# A minibinder for the helical face of a DUF433 protein

The binder covers a mostly helical surface, where nonpolar side chains lie between arginines, on a DUF433 domain-containing protein from an unclassified Aureimonas. The target sequence may represent a single domain. Every structure and outcome here is computed, and none is measured.

Target: MEENDLFERKIDDLGGLPVFKGTEVPVSALFENLIAGRTILDIAEEFPSVGLERARATLRLASLRIAERFHAR

Starting design, 86 residues: MKTKQQRMLERIKRRAEEYERLMERGDRDGAERVMEEAVDAIKAKVSDPEDRDDFFLYAIALFNLAAERVAERRRRRRGGGGRRRR

Here is the predicted structure of the unmutated complex.
């Protein structure tokens, strides 16, 4: 699942920060809730418009992008 | 010829794999210690704020995916065992 399938930008509402496609949920909300100690499942149930599979895919994509940043050198 | 950053990525990945094994065995205290050690290593060894944020996000992603894999496997074992034998 690619970044364009997961996210879109809503410049007016969030200063250009990405939200999950078709929702008003900021992508940063996923990470903020994980940092606060909530599980992926807890977050997916609180934000059903995002759902478990998109939350998993977002974490996998983030890990891939970070690894690519440091391995491309 | 691994860079310092590549060594940190590998350290985080190995700790997440260890975390997953400990969680699978039910050793939650050991798993929590492993996760805390990874976070502490990032704080102690990474001075560049942008790199630190990336390593922290990497750890968040890997540890939470590992925890979810364990939880999913447990749900499947409890729901699926012995129902069909033919």
């Amino acid at each position: 699942m690619e970044e364009n399938d997961l996210f879109e930008r809503k410049i007016d509402d969030l200063g250009g920060l990405p939200v999950f496609k078709g929702t008003e949920v900021p992508v940063s909300a996923l990470f903020e809730n994980l940092i606060a100690g909530r599980t992926i499942l807890d977050i997916a149930e609180e934000f059903p418009s995002v759902g478990l599979e998109r939350a998993r895919a977002t974490l996998r994509l983030a890990s891939l992008r970070i690894a690519e940043r440091f391995h491309a050198r | 010829m691994k860079t310092k950053q590549q060594r940190m990525l590998e350290r985080i990945k190995r700790r997440a794999e260890e975390y997953e094994r400990l969680m699978e065995r039910g050793d939650r205290d050991g798993a929590e210690r492993v996760m805390e050690e990874a976070v502490d290593a990032i704080k102690a060894k990474v001075s560049d704020p942008e790199d630190r944020d990336d390593f922290f996000l990497y750890a968040i992603a890997l540890f939470n995916l590992a925890a979810e894999r364990v939880a999913e496997r447990r749900r499947r074992r409890r729901g699926g065992g012995g129902r069909r034998r033919r």

The binder's helix 3 runs from the target's Arg69 and Phe70, past Phe31, Leu34, Ile35 and Leu59, to Ile40 and Arg56. Its helix 1 also meets Phe70. All substitutions are in the binder, and each trial builds on the running best, initially the starting design.

## The middle and beginning of helix 3

Trial 1 is p.Ile60Lys, replacing an isoleucine that rests on the target's Leu34 and Ile35. The predicted affinity trails that of the running best. Lysine reaches the same pair, and the binder's Asn64 gains a hydrogen bond to the backbone of target Ile40, but a charge beside two nonpolar side chains probably costs more than that bond returns.

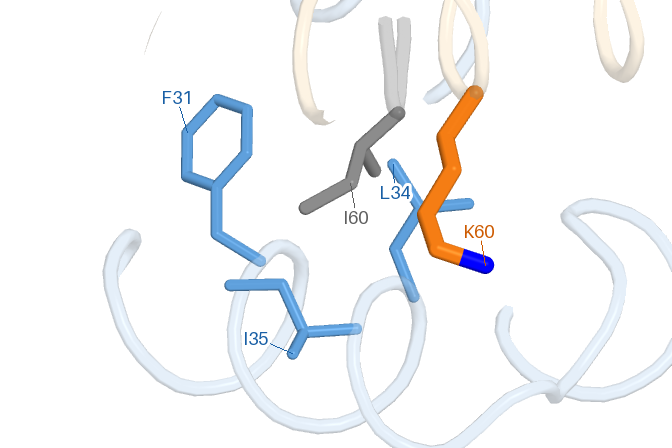
The p.Ile60Lys site with target Phe31, Leu34 and Ile35, with the old side chain gray, the new one orange and target residues blue. Each close-up shows one of several predicted models, with close polar atoms joined by dashes; a bond that most other predictions lack is treated as absent in the text.

Trial 2 is p.Glu50Pro, early in helix 3, where the glutamate only grazes target Arg69. Expected effect on affinity: strongly detrimental. The model finds no reliable binding arrangement. So small a contact hardly explains this; proline may instead distort the backbone that positions the binder's Asp51 and Asp54, both salt-bridged to Arg69.

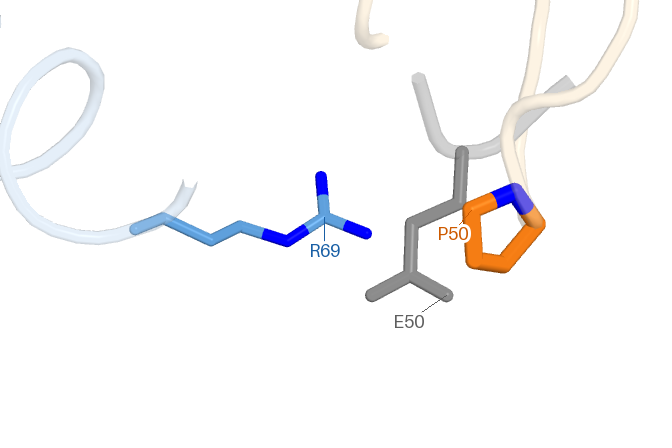
The p.Glu50Pro variant laid onto the earlier pose, beside target Arg69.

Trial 3, p.Phe55Lys, changes a ring that lies against target Phe70. The model expects binding to fall sharply, and it cannot place the binder with confidence. Lysine presumably brings an unwelcome charge into the nonpolar cluster around Phe70.

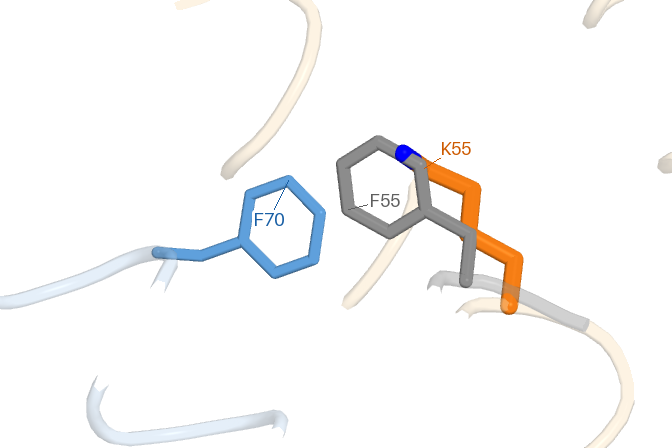
A close view of p.Phe55Lys and target Phe70.

Trial 4 is p.Glu50Arg/p.Arg84Pro. The binder's Glu50 brushes target Arg69, while its Arg84, in the tail, has no lasting contact. Predicted affinity class: improved. Arg50 now packs against Arg69 despite their like charges, and Pro84 stays clear of the target. Arginines can stack, and the nearby binder aspartates may offset the repulsion, but neither substitution is tested alone, so the credit is shared. Both carry forward into the new running best.

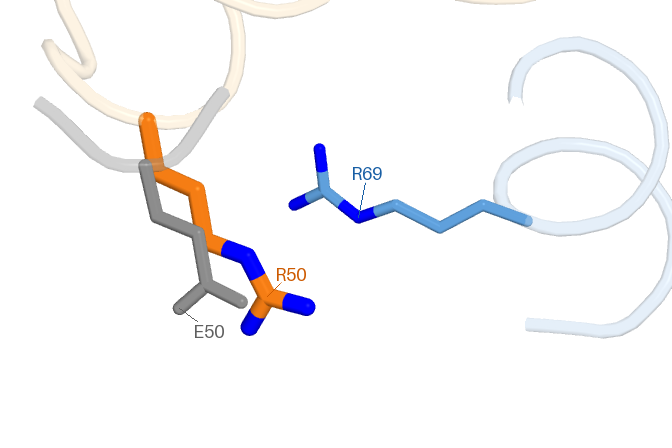
The p.Glu50Arg substitution next to target Arg69.

Trial 5 is p.Asp54Tyr/p.Leu65Ile. The binder's Asp54 touches target Ile66 and Phe70 and forms a salt bridge with Arg69; its Leu65 lies on target Arg56, Leu59 and Arg60. After these substitutions, the predicted affinity is much lower, and no dependable pose emerges. Tyrosine cannot keep the salt bridge and isoleucine branches closer to the backbone than leucine, so either could be responsible.

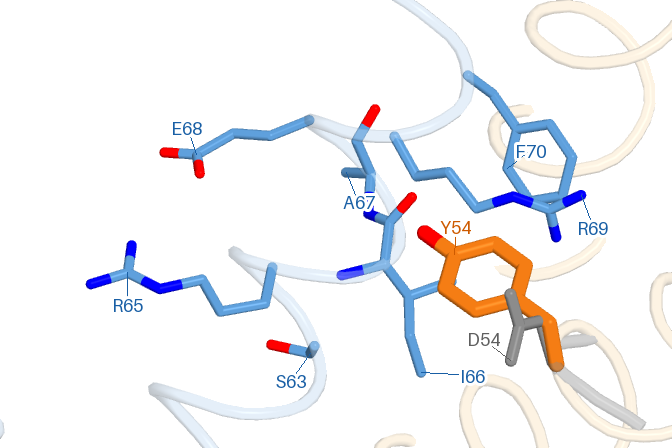
The p.Asp54Tyr site, overlaid on the earlier pose, with nearby target residues including Ile66, Arg69 and Phe70.

## Around the target's Phe70 and Arg56

Trial 6 is p.Gln5Ala/p.Glu72Tyr. The binder's Gln5, in helix 1, touches target Phe70, and its Glu72 pairs with target Arg56. I'd call this a predicted loser for binding. Ala5 still meets Phe70, whereas Tyr72 holds no consistent contact. The missing salt bridge is the likelier cause, although the pair is not separated.

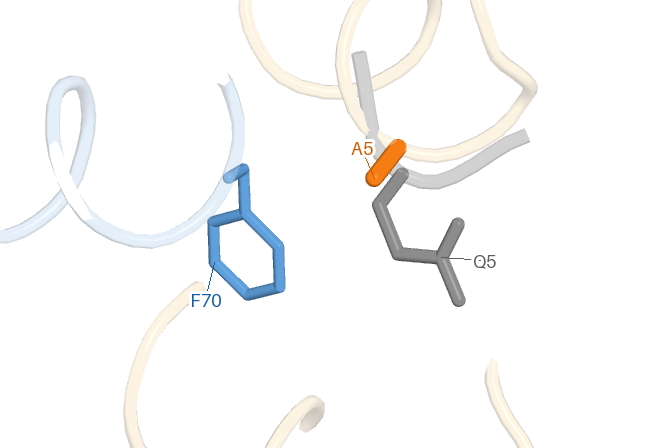
The p.Gln5Ala substitution beside target Phe70.

Trial 7 is p.Ile60Leu/p.Glu68Trp. The binder's Ile60 sits on target Leu34 and Ile35; its Glu68 touches target Ile40 and Arg56 and is salt-bridged to the latter. The modelled affinity falls short of the running best's. Leu60 keeps both partners, while Trp68 lies against target Leu52 and Arg56. The salt bridges from binder positions 68 and 72 both disappear, which plausibly outweighs the new packing, though Leu60 may contribute.

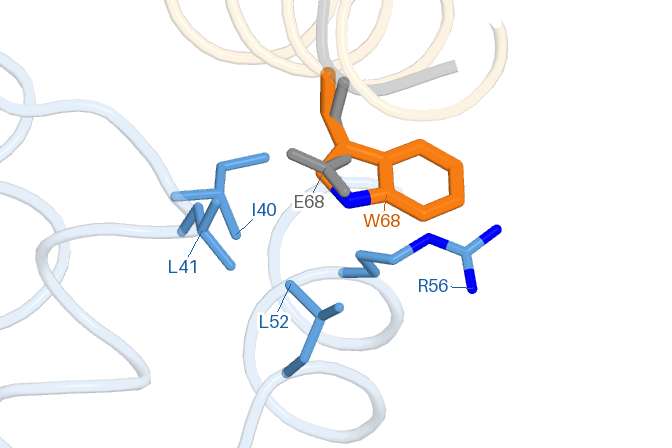
The p.Glu68Trp site among target Ile40, Leu41, Leu52 and Arg56.

Trial 8, p.Glu72Arg, reverses the charge of a residue paired with target Arg56. Predicted effect on affinity: detrimental. Arg72 puts a positive charge near Arg56, so repulsion apparently replaces attraction. With trial 6, this suggests that the acid itself matters here.

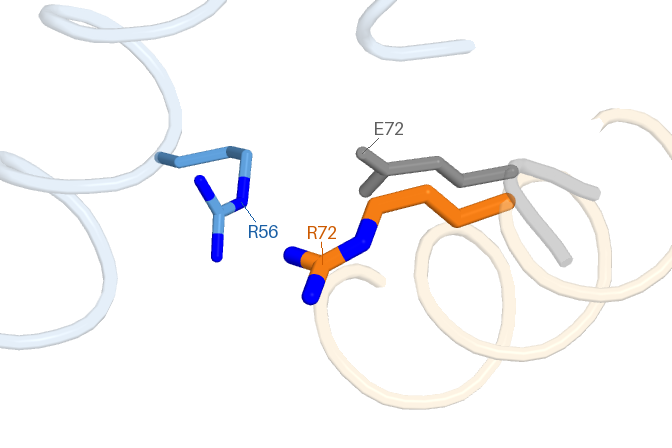
The p.Glu72Arg substitution facing target Arg56.

Trial 9, p.Phe55Leu, returns to the binder ring that leans on target Phe70. The model expects binding to hold roughly steady. Leucine keeps that contact, though the binder's Asp54 loses touch with target Ile66. Set beside lysine in trial 3, this implies that position 55 needs a nonpolar side chain but not necessarily an aromatic one. The running best retains Phe55.

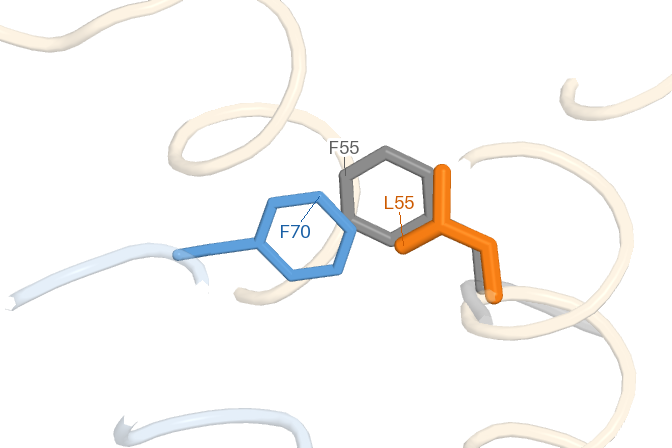
The p.Phe55Leu substitution alongside target Phe70.

## Helix 2 and the nonpolar contacts

Trial 10 is p.Arg28Phe, in helix 2, where the arginine has no regular partner on the target. Predicted affinity class: essentially unaltered. Phenylalanine finds no partner either, probably because the site is too far from the interface, and it is not adopted.

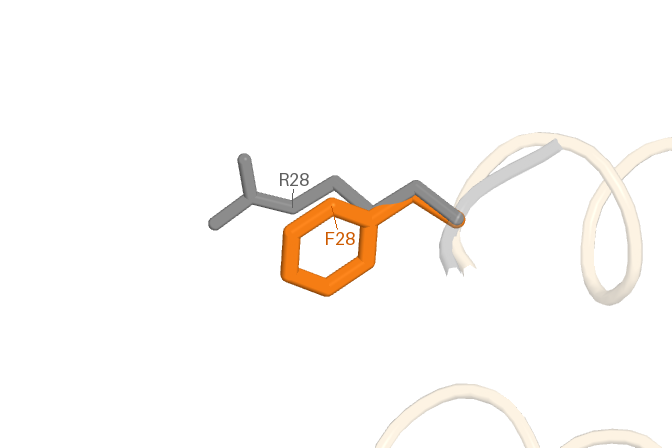
The p.Arg28Phe site, with no target residue near enough to draw.

Trial 11 is p.Leu9Val/p.Leu57Phe. The binder's Leu9 contacts target Ala67 and Phe70, and its Leu57 contacts target Phe31. After the pair, the computed affinity is far lower, and the binder's placement becomes uncertain. Valine may leave a gap, or phenylalanine may crowd Phe31; the trial cannot distinguish these.

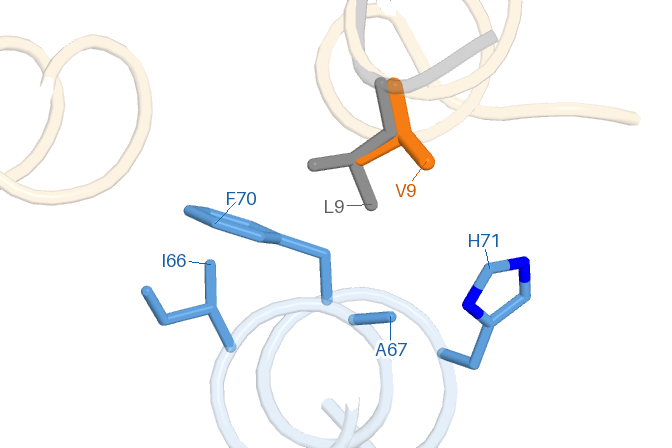
The p.Leu9Val site, superposed on the earlier pose, near target Ile66, Ala67, Phe70 and His71.

Trial 12, p.Leu65Thr, alters the leucine nestled among target Arg56, Leu59 and Arg60. I'd call it a heavy loser for predicted binding, with no convincing complex. Threonine is shorter and more polar, and probably cannot cover Leu59 and the hydrocarbon stems of the arginines.

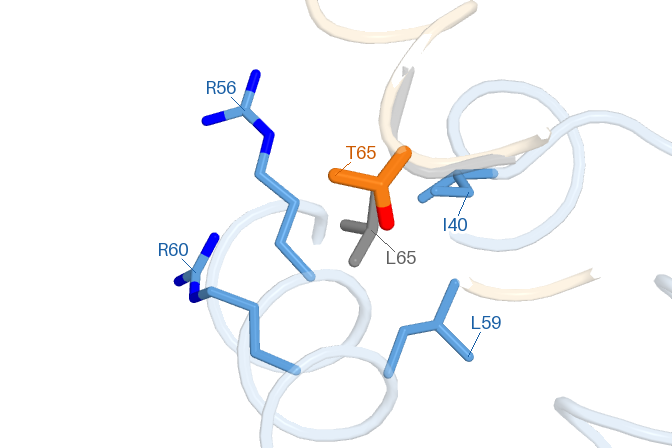
The p.Leu65Thr variant set on the earlier pose, with target Ile40, Arg56, Leu59 and Arg60.

Trial 13, p.Leu65Ala, replaces the same leucine against target Arg56, Leu59 and Arg60. The predicted affinity lags far behind the running best's, again without a trustworthy pose. Alanine is nonpolar and favors helices, so polarity alone cannot explain the losses here. Leucine's reach and shape seem to matter, which would also fit isoleucine in trial 5.

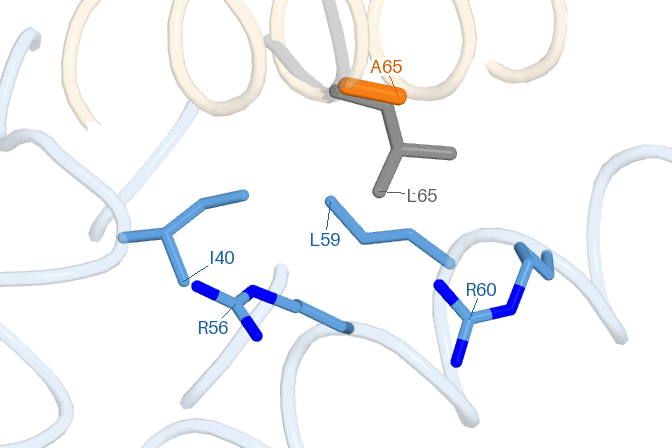
The p.Leu65Ala variant on the earlier pose, amid target Ile40, Arg56, Leu59 and Arg60.

## Helix 1 and the far end of helix 3

Trial 14 is p.Gln5Phe/p.Glu72Tyr, changing the binder's glutamine on target Phe70 and its glutamate paired with target Arg56. Expected effect on affinity: severely detrimental. The model settles on no clear binding mode. This variant differs from trial 6 only at position 5, so alongside Tyr72, phenylalanine fares worse than alanine, perhaps by crowding Phe70.

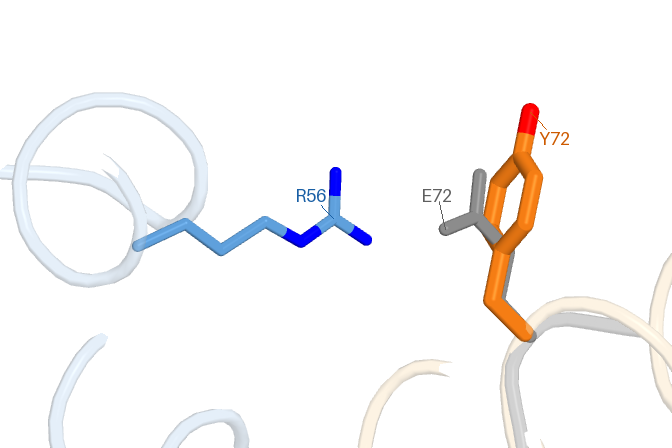
The p.Glu72Tyr site, overlaid on the earlier pose, near target Arg56.

Trial 15, p.Glu68Asp, shortens the acid that touches target Ile40 and Arg56 and forms a salt bridge with Arg56. The model expects binding to rise. Asp68 keeps the bridge and the Ile40 contact, though neither it nor the binder's Leu65 now packs against Arg56. The contacts do not explain the gain; a shorter acid may give up less flexibility on binding. Asp68 joins the running best.

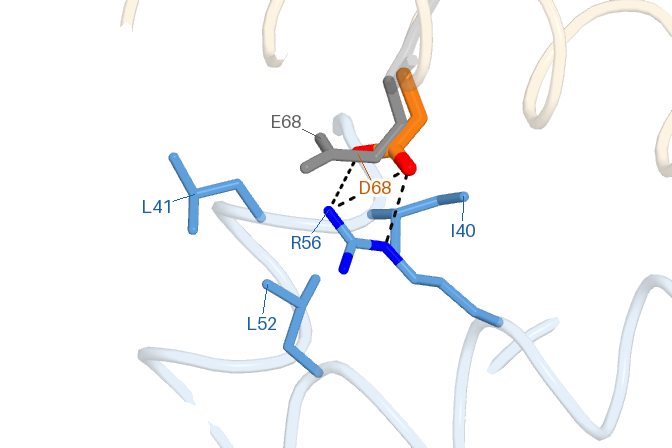
The p.Glu68Asp substitution with target Ile40, Leu41, Leu52 and Arg56.

Trial 16 is p.Gln5Pro/p.Asn64Thr. The binder's Gln5 meets target Phe70, and its Asn64 rests on target Leu34 and Ile40. Predicted affinity class: about unchanged. Both positions keep their partners and Thr64 adds target Leu59, while the binder's Gln6 loses its hydrogen bond to the Phe70 backbone. Gain and loss may cancel, and neither substitution is kept.

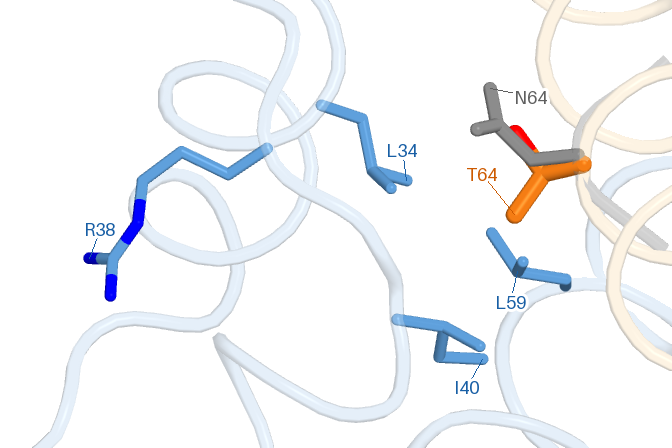
The p.Asn64Thr site with target Leu34, Arg38, Ile40 and Leu59.

Trial 17 is p.Gln5Pro alone, at the glutamine beside target Phe70. After it, the predicted affinity is much the same. Proline maintains the contact and is probably tolerated because it sits near the start of helix 1. This suggests that Thr64 is also roughly neutral. The running best keeps Gln5.

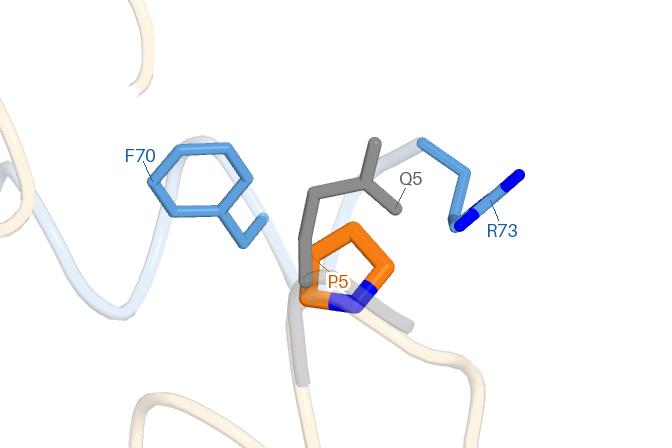
The p.Gln5Pro substitution near target Phe70 and Arg73.

## What the target wants

The best design overall carries p.Glu50Arg/p.Glu68Asp/p.Arg84Pro. Its interface is modelled with confidence, and it is predicted to bind far better than the starting design.

Final design: MKTKQQRMLERIKRRAEEYERLMERGDRDGAERVMEEAVDAIKAKVSDPRDRDDFFLYAIALFNLAADRVAERRRRRRGGGGRPRR

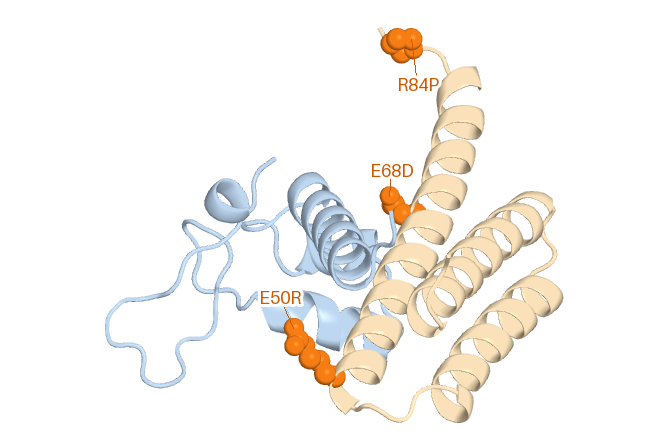
The whole final complex, with the target pale blue, the binder pale orange and side chains that differ from the start as orange spheres.

The predictions favor a well-fitted nonpolar strip with acids at both ends. In the strip, binder position 65 needs leucine against target Leu59 and Arg60, position 60 does best with isoleucine on target Leu34 and Ile35, and position 55 accepts phenylalanine or leucine on target Phe70. The binder's Leu9 and Leu57 are worth keeping, though they are tested only together. Its Tyr58 and Ala61 also line the interface but are untested.

Facing target Arg56, the predictions favor aspartate at binder position 68 and glutamate at 72. Target Arg69 pairs with the binder's Asp51 and Asp54, with Arg50 alongside, whose apparent benefit cannot be separated from that of Pro84. Binder positions 5, 28 and 64 allow some variation.

The computed outcomes argue against lysine in the nonpolar strip, a smaller side chain at binder position 65, proline at 50, a bulky ring at 5, and giving up the acids that face target Arg56.